# A nanobody against a Strongyloides transthyretin-like protein

A tyrosine, set beside a lysine in a helix, stood out in a site otherwise built from strands and loops. The site belonged to the target, a transthyretin-like family-containing protein from Strongyloides, possibly represented here by a single domain. The binder was a nanobody.

Target sequence: MQSIGVRGILKCGNEPASNVHVKLIDEDRGPDSDDLLDSSYTDHDGKFQLSGHAYELTNIDVELHILHDCNNNGKTCQREWLIRIPEKYISQDREPKKFINLGTLNLEVELEQEDKECK

Starting nanobody: EVQLVESGGGLVQPGGSLRLSCAASGRTSSDNDMGWYRQAPGKGRELVAGIIGLLGLIGYADSVKGRFTISRDNAKNTLYLQMNSLRPEDTAVYYCAFDYGFGIFDPDLNPDYWGQGTLVTVSS

Structure prediction before any mutation:
Amino acid sequence: MQSIGVRGILKCGNEPASNVHVKLIDEDRGPDSDDLLDSSYTDHDGKFQLSGHAYELTNIDVELHILHDCNNNGKTCQREWLIRIPEKYISQDREPKKFINLGTLNLEVELEQEDKECK
Amino acid sequence: EVQLVESGGGLVQPGGSLRLSCAASGRTSSDNDMGWYRQAPGKGRELVAGIIGLLGLIGYADSVKGRFTISRDNAKNTLYLQMNSLRPEDTAVYYCAFDYGFGIFDPDLNPDYWGQGTLVTVSS
């Protein structure tokens, strides 16, 4: 049993980034490999909190995905932040021992390796 | 306590290049955040580029992405900013910043420590 907890606050410039889709993913190598551990949307203050668990024999590979439109101008493809969570924050219990607090992140920043998610 | 010393500023023509360095000393770790801010005359201080060490995240202001490259040599405890294709609007005092938390990408939080700044002037 492995578990993870993540929280933070998202902003677009000086304004809260509300209704931003955040997902916690267990990234596996096999077919149909990525498992959704938790999903939510940021609240009116830009806050989110996610937690999840997995039943795997090997260590899970956890990513936080943030799909947003901050400074995106267009509507067809969203900007996607992919944040790999360090293994030391993965608990060996059903409940996470602690939540990693990412603080406040300004989505106006352009990450070196950010994706676009098109529908 | 952390001390930050910037160097490498100067006068350069438009289209030119400069490399800034920031030597860090004191109570530091490769997991800590570091970044470059700049302040043009009469304007506020703005993020140019930053590294969240613990997460391995590197980010840039939209105005400099593709032209500037931030990097860190952990063995030398030194942060770099390679600035290419410089424009007159890049003229500013550039500050090295250090933060123990995740504050380098926080628009409302001042980093824990600042350097003294190094002036970059881009003019023909």

All structures and outcomes here were computed, and no affinity was measured. Numbering runs sequentially along each chain, without an antibody scheme. Each step modified the incumbent, the best design so far, and was compared with it.

## 1. F105Y/D106T

Where F105Y/D106T was made, predicted affinity fell sharply. In CDR3, F105 had rested against target L105 and V109 and shared a backbone hydrogen bond with target N106, while D106 had touched target T104. The variant could not be docked reliably, so neither substitution could be singled out.

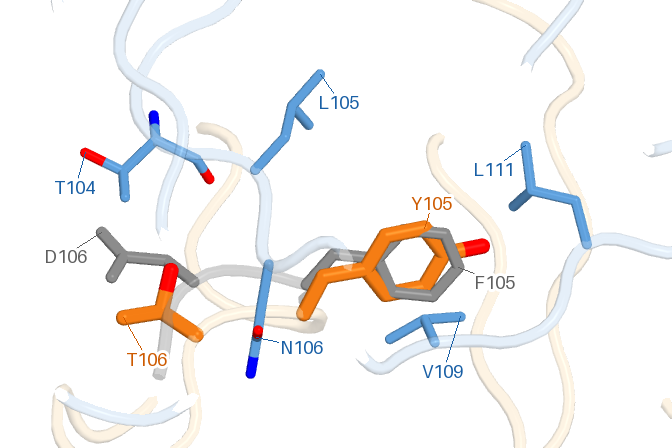
F105Y/D106T near target T104, L105, N106 and V109, with old side chains gray, new ones orange and target residues blue. In every panel, a dashed line is a polar contact in that particular model; some don't hold up in repeat predictions, and the text doesn't count them.

## 2. D108E

Taken on its own, D108E appeared binding-neutral in the model. Aspartate at this CDR3 position formed a salt bridge with target K11, and so did glutamate. The flexible lysine presumably accommodated the longer acid. The incumbent stayed.

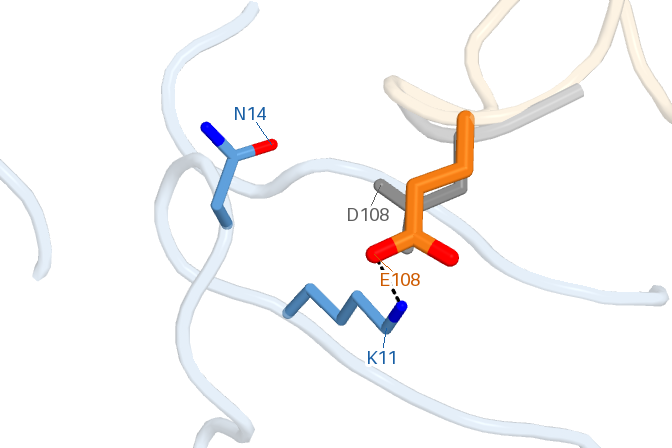
D108E with target K11 and N14.

## 3. F102S

The predicted effect of F102S on affinity was detrimental. The CDR3 phenylalanine had lain against target N101 and L102, and serine reached only L102. Binder L54 and L55 also lost target P86, and binder P107 lost target K11, suggesting that the ring helped seat the wider interface.

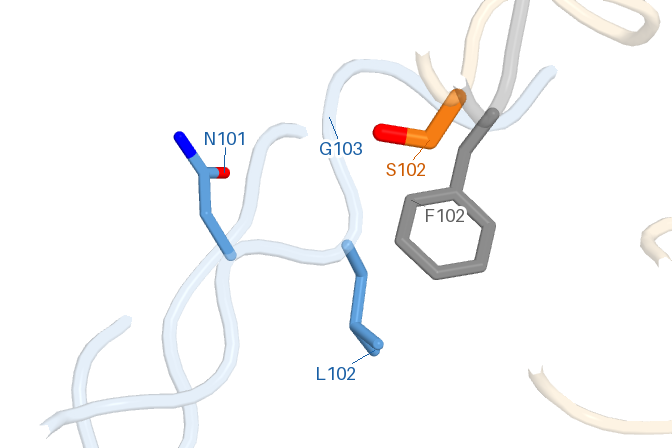
F102S with target N101, L102 and G103.

## 4. L54E

The L54E variant's computed affinity was higher than the incumbent's. In CDR2, leucine had offered only nonpolar contact to target P86 and Y89. Glutamate stayed against Y89, hydrogen-bonded to it and formed a salt bridge with target K88. A carboxylate seemed to suit the helix's polar groups, and this variant became the incumbent.

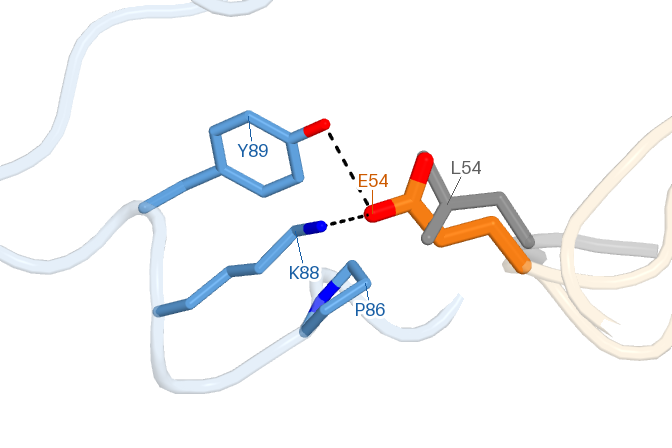
L54E with target P86, K88 and Y89.

## 5. D108Y

D108Y was expected to weaken binding. Tyrosine gave up the salt bridge to target K11 and settled against target G13 and N14. Binder D106 took over K11 and binder D31 paired with target K88, but binder P107 lost K11 and G13, and binder F102 lost target I100. The new charge pairs apparently did not repay these losses.

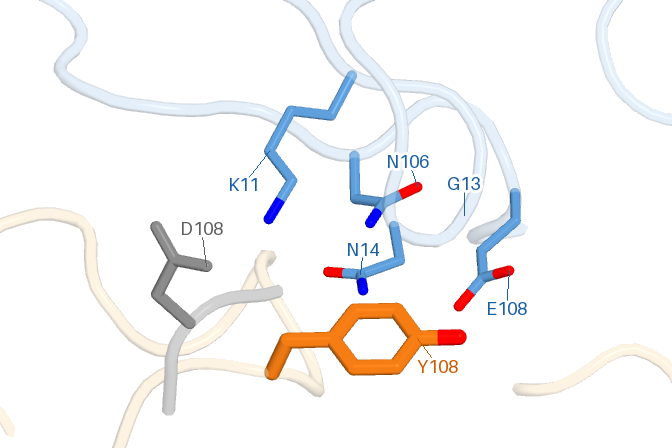
D108Y with target K11, G13 and N14.

## 6. G59L

With G59L in place, predicted affinity dropped steeply. This CDR2 glycine only grazed target V109 through E112, but its neighbors I58 and Y60 made backbone hydrogen bonds to target E112 and E110. No dependable pose emerged for leucine, whose bulk may have obstructed that close backbone pairing.

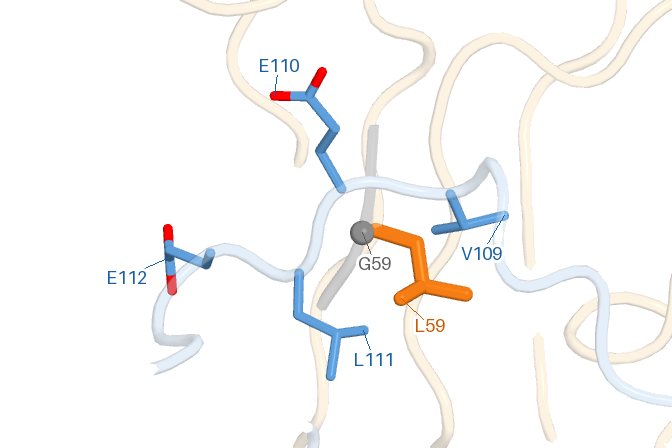
G59L laid onto the earlier design's pose, with target V109, E110, L111 and E112.

## 7. L55R

By itself, L55R appeared to disfavor binding strongly in the model. The CDR2 leucine had nestled against target I83 and P86, and the arginine variant found no convincing placement. A long, charged side chain was probably a poor match for that nonpolar patch.

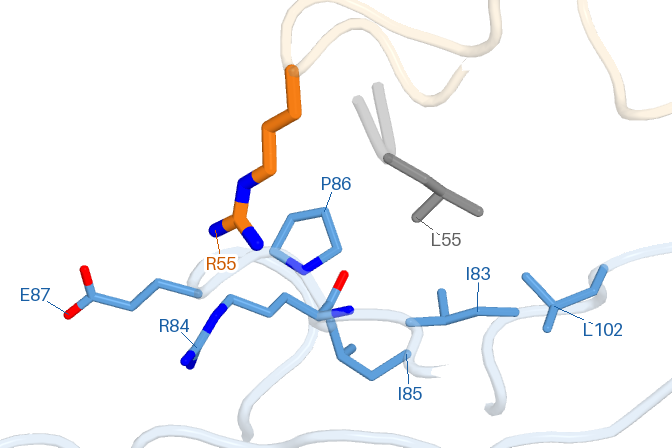
L55R laid onto the earlier design's pose, with target I83, R84, P86 and L102.

## 8. D33S/G53P

The computed effect of D33S/G53P on affinity was beneficial. Neither position 33 in CDR1 nor 53 in CDR2 made lasting target contact, before or after. Elsewhere, binder L55 gained target L102, while binder F102 lost target N101 and binder P107 lost target G13.

These shifts did not clearly explain the gain. Proline may have stiffened CDR2, but neither substitution was tested alone. Both joined L54E in the incumbent.

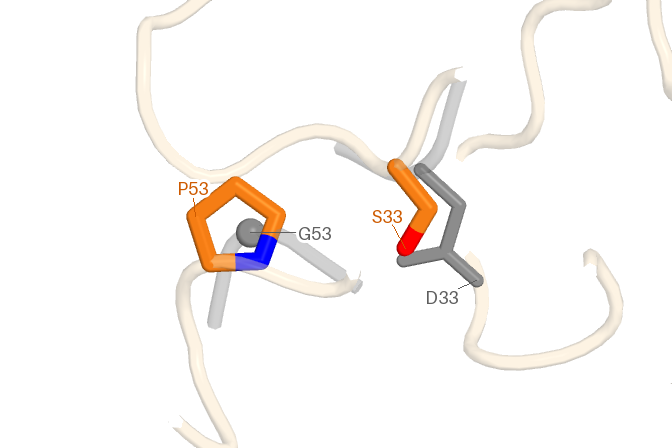
D33S/G53P, with no target residue close enough to be drawn.

## 9. L55H

The L55H variant's predicted affinity was far below the incumbent's. Leucine now contacted target I83, P86 and L102, whereas histidine yielded no trustworthy pose. Like arginine, the polar ring seemed ill suited to this aliphatic surface.

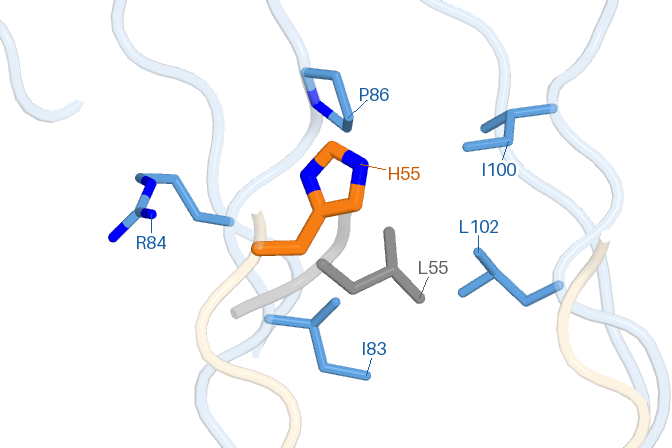
L55H laid onto the earlier design's pose, with target I83, P86 and L102.

## 10. F105Y

F105Y was expected to leave binding essentially unchanged. Tyrosine kept phenylalanine's backbone hydrogen bond to target N106 and its contact with target V109, and added target L105 and L111. It was not carried forward. Its tolerance suggested that step 1 had suffered from D106T or the combination, although the incumbent had since changed.

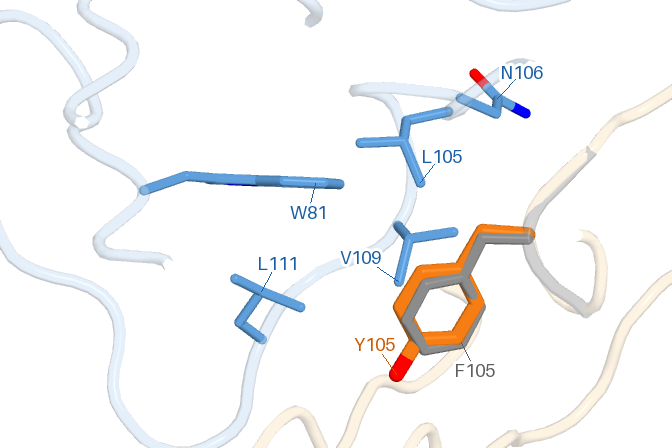
F105Y with target L105, N106, V109 and L111.

## 11. L57W/D108Q

Where L57W/D108Q was made, modelled affinity declined greatly. In CDR2, leucine had touched target I83. Tryptophan extended to target W81, L105 and L111 and hydrogen-bonded to the backbone of target L82. Glutamine, however, lost the salt bridge and hardly reached target K11.

Binder L55 also lost target L102, and framework K65 lost its hydrogen bond to the target L111 backbone. Either the bulky indole or the missing charge could have been responsible.

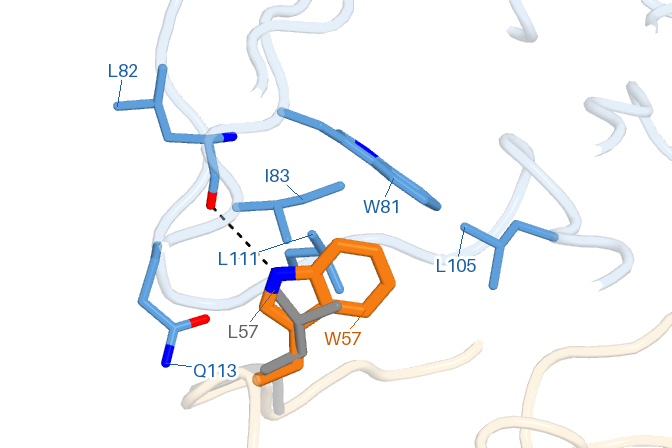
L57W with target W81, L82, I83, L105 and L111.

## 12. L55Y/F102W

Taken together, L55Y/F102W appeared highly unfavorable to predicted binding. L55 had contacted target I83, P86 and L102, and F102 had contacted target I100 and L102. The variant had no credible pose. Enlarging both may have crowded their shared partner, though the earlier results at position 55 made L55Y suspect in itself.

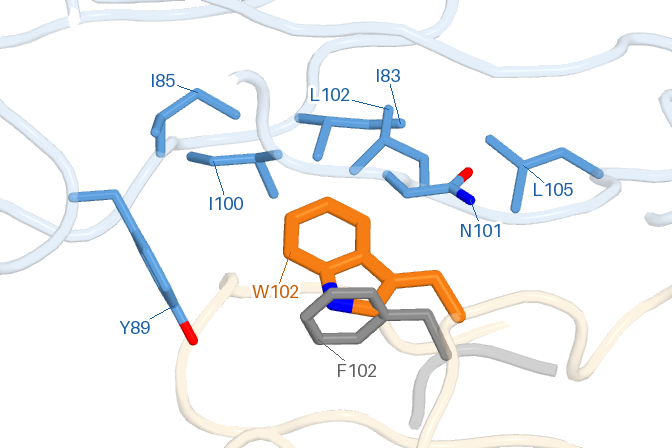
F102W with target I100, N101 and L102.

## 13. F102H

No appreciable effect on affinity was expected from F102H. Histidine kept target L102 and exchanged contact with target I100 for a hydrogen bond to the target N101 backbone. Binder F105 gained target L105, while binder L55 lost target P86. A similarly sized ring seemed an adequate replacement, but the incumbent stayed.

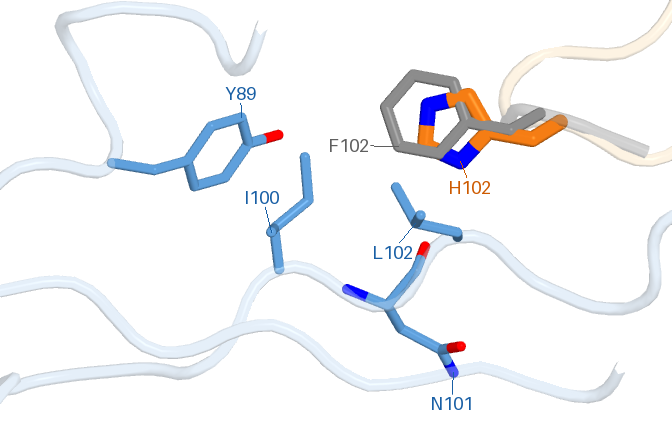
F102H with target I100, N101 and L102.

## 14. F105N

The F105N variant's computed affinity was much lower than the incumbent's, and its placement was uncertain. Phenylalanine had combined contact with target V109 and a backbone hydrogen bond to target N106. Asparagine could in principle keep that bond, so the missing aromatic ring, which tyrosine had preserved, was the likelier cause.

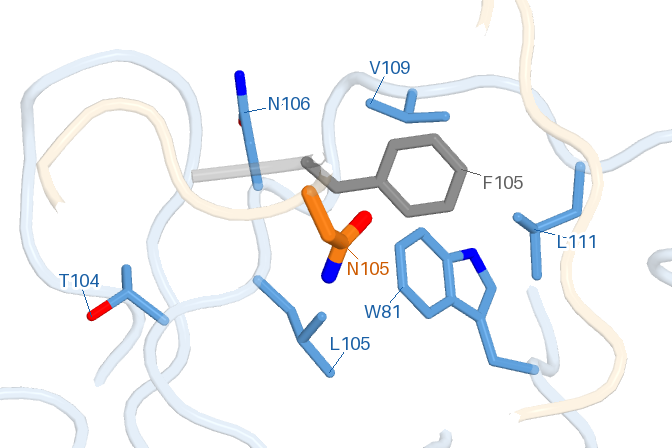
F105N laid onto the earlier design's pose, with target L105, N106 and V109.

## 15. L57S/D106E

L57S/D106E was predicted to weaken binding severely. The nanobody adopted a different pose. Serine gave up leucine's contact with target I83 and hydrogen-bonded to the backbone of target L102 and T104. Glutamate left aspartate's partner, target T104, for a salt bridge with target R7 and contact with target N101. Losing the nonpolar contact may have unseated CDR2, but the substitutions were not separated.

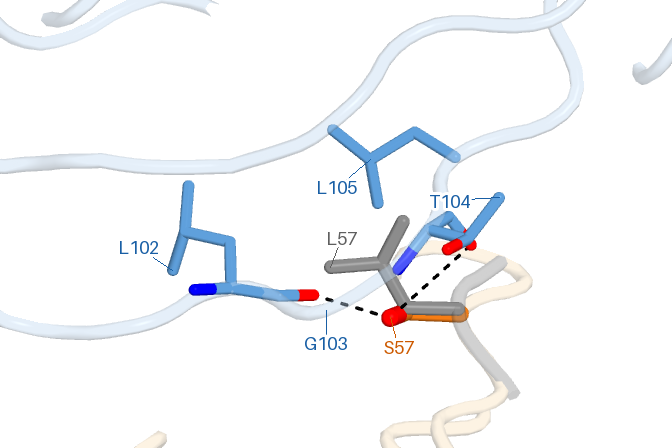
L57S with target L102, G103, T104 and L105, the old binder laid onto the new pose.

## 16. F102K/F105Y

With F102K/F105Y, predicted affinity decreased. Lysine still contacted target I100 and L102, and tyrosine kept target N106 and V109 while adding target L105. Binder L57 gained target L111, but binder E54 and L55 both lost target P86. Since F105Y alone had been neutral, lysine was the probable cause, perhaps because a flexible, charged chain replaced a ring poorly.

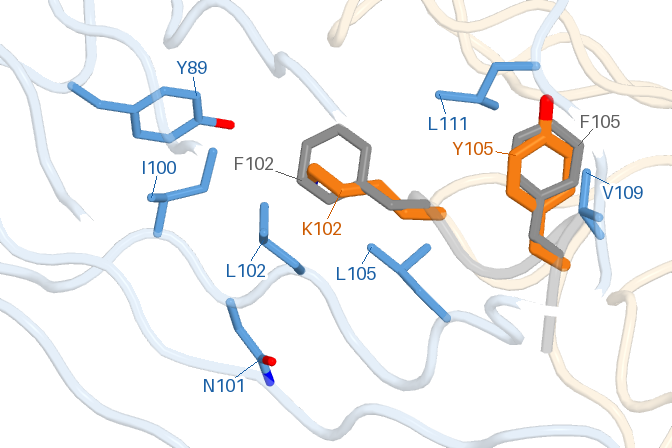
F102K/F105Y with target I100, L102, L105 and V109.

## What the target wanted

The best design was D33S/G53P/L54E, from step 8, with a confidently modelled interface and better predicted binding than the start.

Final nanobody: EVQLVESGGGLVQPGGSLRLSCAASGRTSSDNSMGWYRQAPGKGRELVAGIIPELGLIGYADSVKGRFTISRDNAKNTLYLQMNSLRPEDTAVYYCAFDYGFGIFDPDLNPDYWGQGTLVTVSS

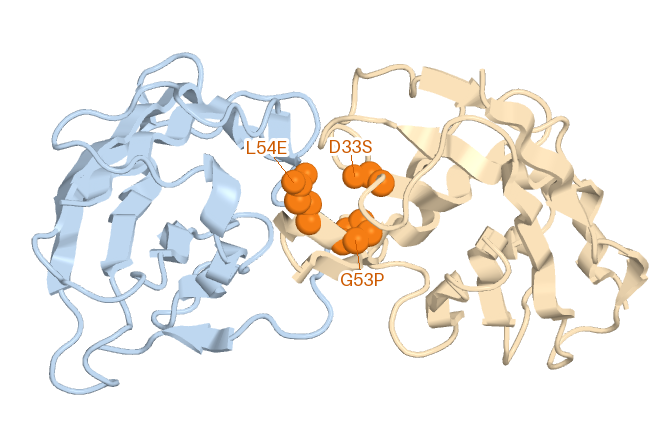
The whole final complex, target pale blue and binder pale orange, with side chains that differ from the start as orange spheres.

In CDR2, the predictions favored glutamate at 54, facing target K88 and Y89, and leucine at 55, against target I83, P86 and L102. Glycine at 59 appeared to leave room for the backbone pairing of I58 and Y60 with target E112 and E110. S33 and P53 were favored as a pair, without contacting the target.

In CDR3, the predictions favored phenylalanine or histidine at 102, against target L102, phenylalanine or tyrosine at 105, against target V109, and either acid at 108 for target K11. Binder L57 and D106 seemed safest retained, although they were changed only alongside other residues.

The predictions argued against polar or bulky replacements at 55, bulk at 59, loss of the rings at 102 and 105, and loss of the charge at 108. Additional contacts alone did not ensure better predicted binding.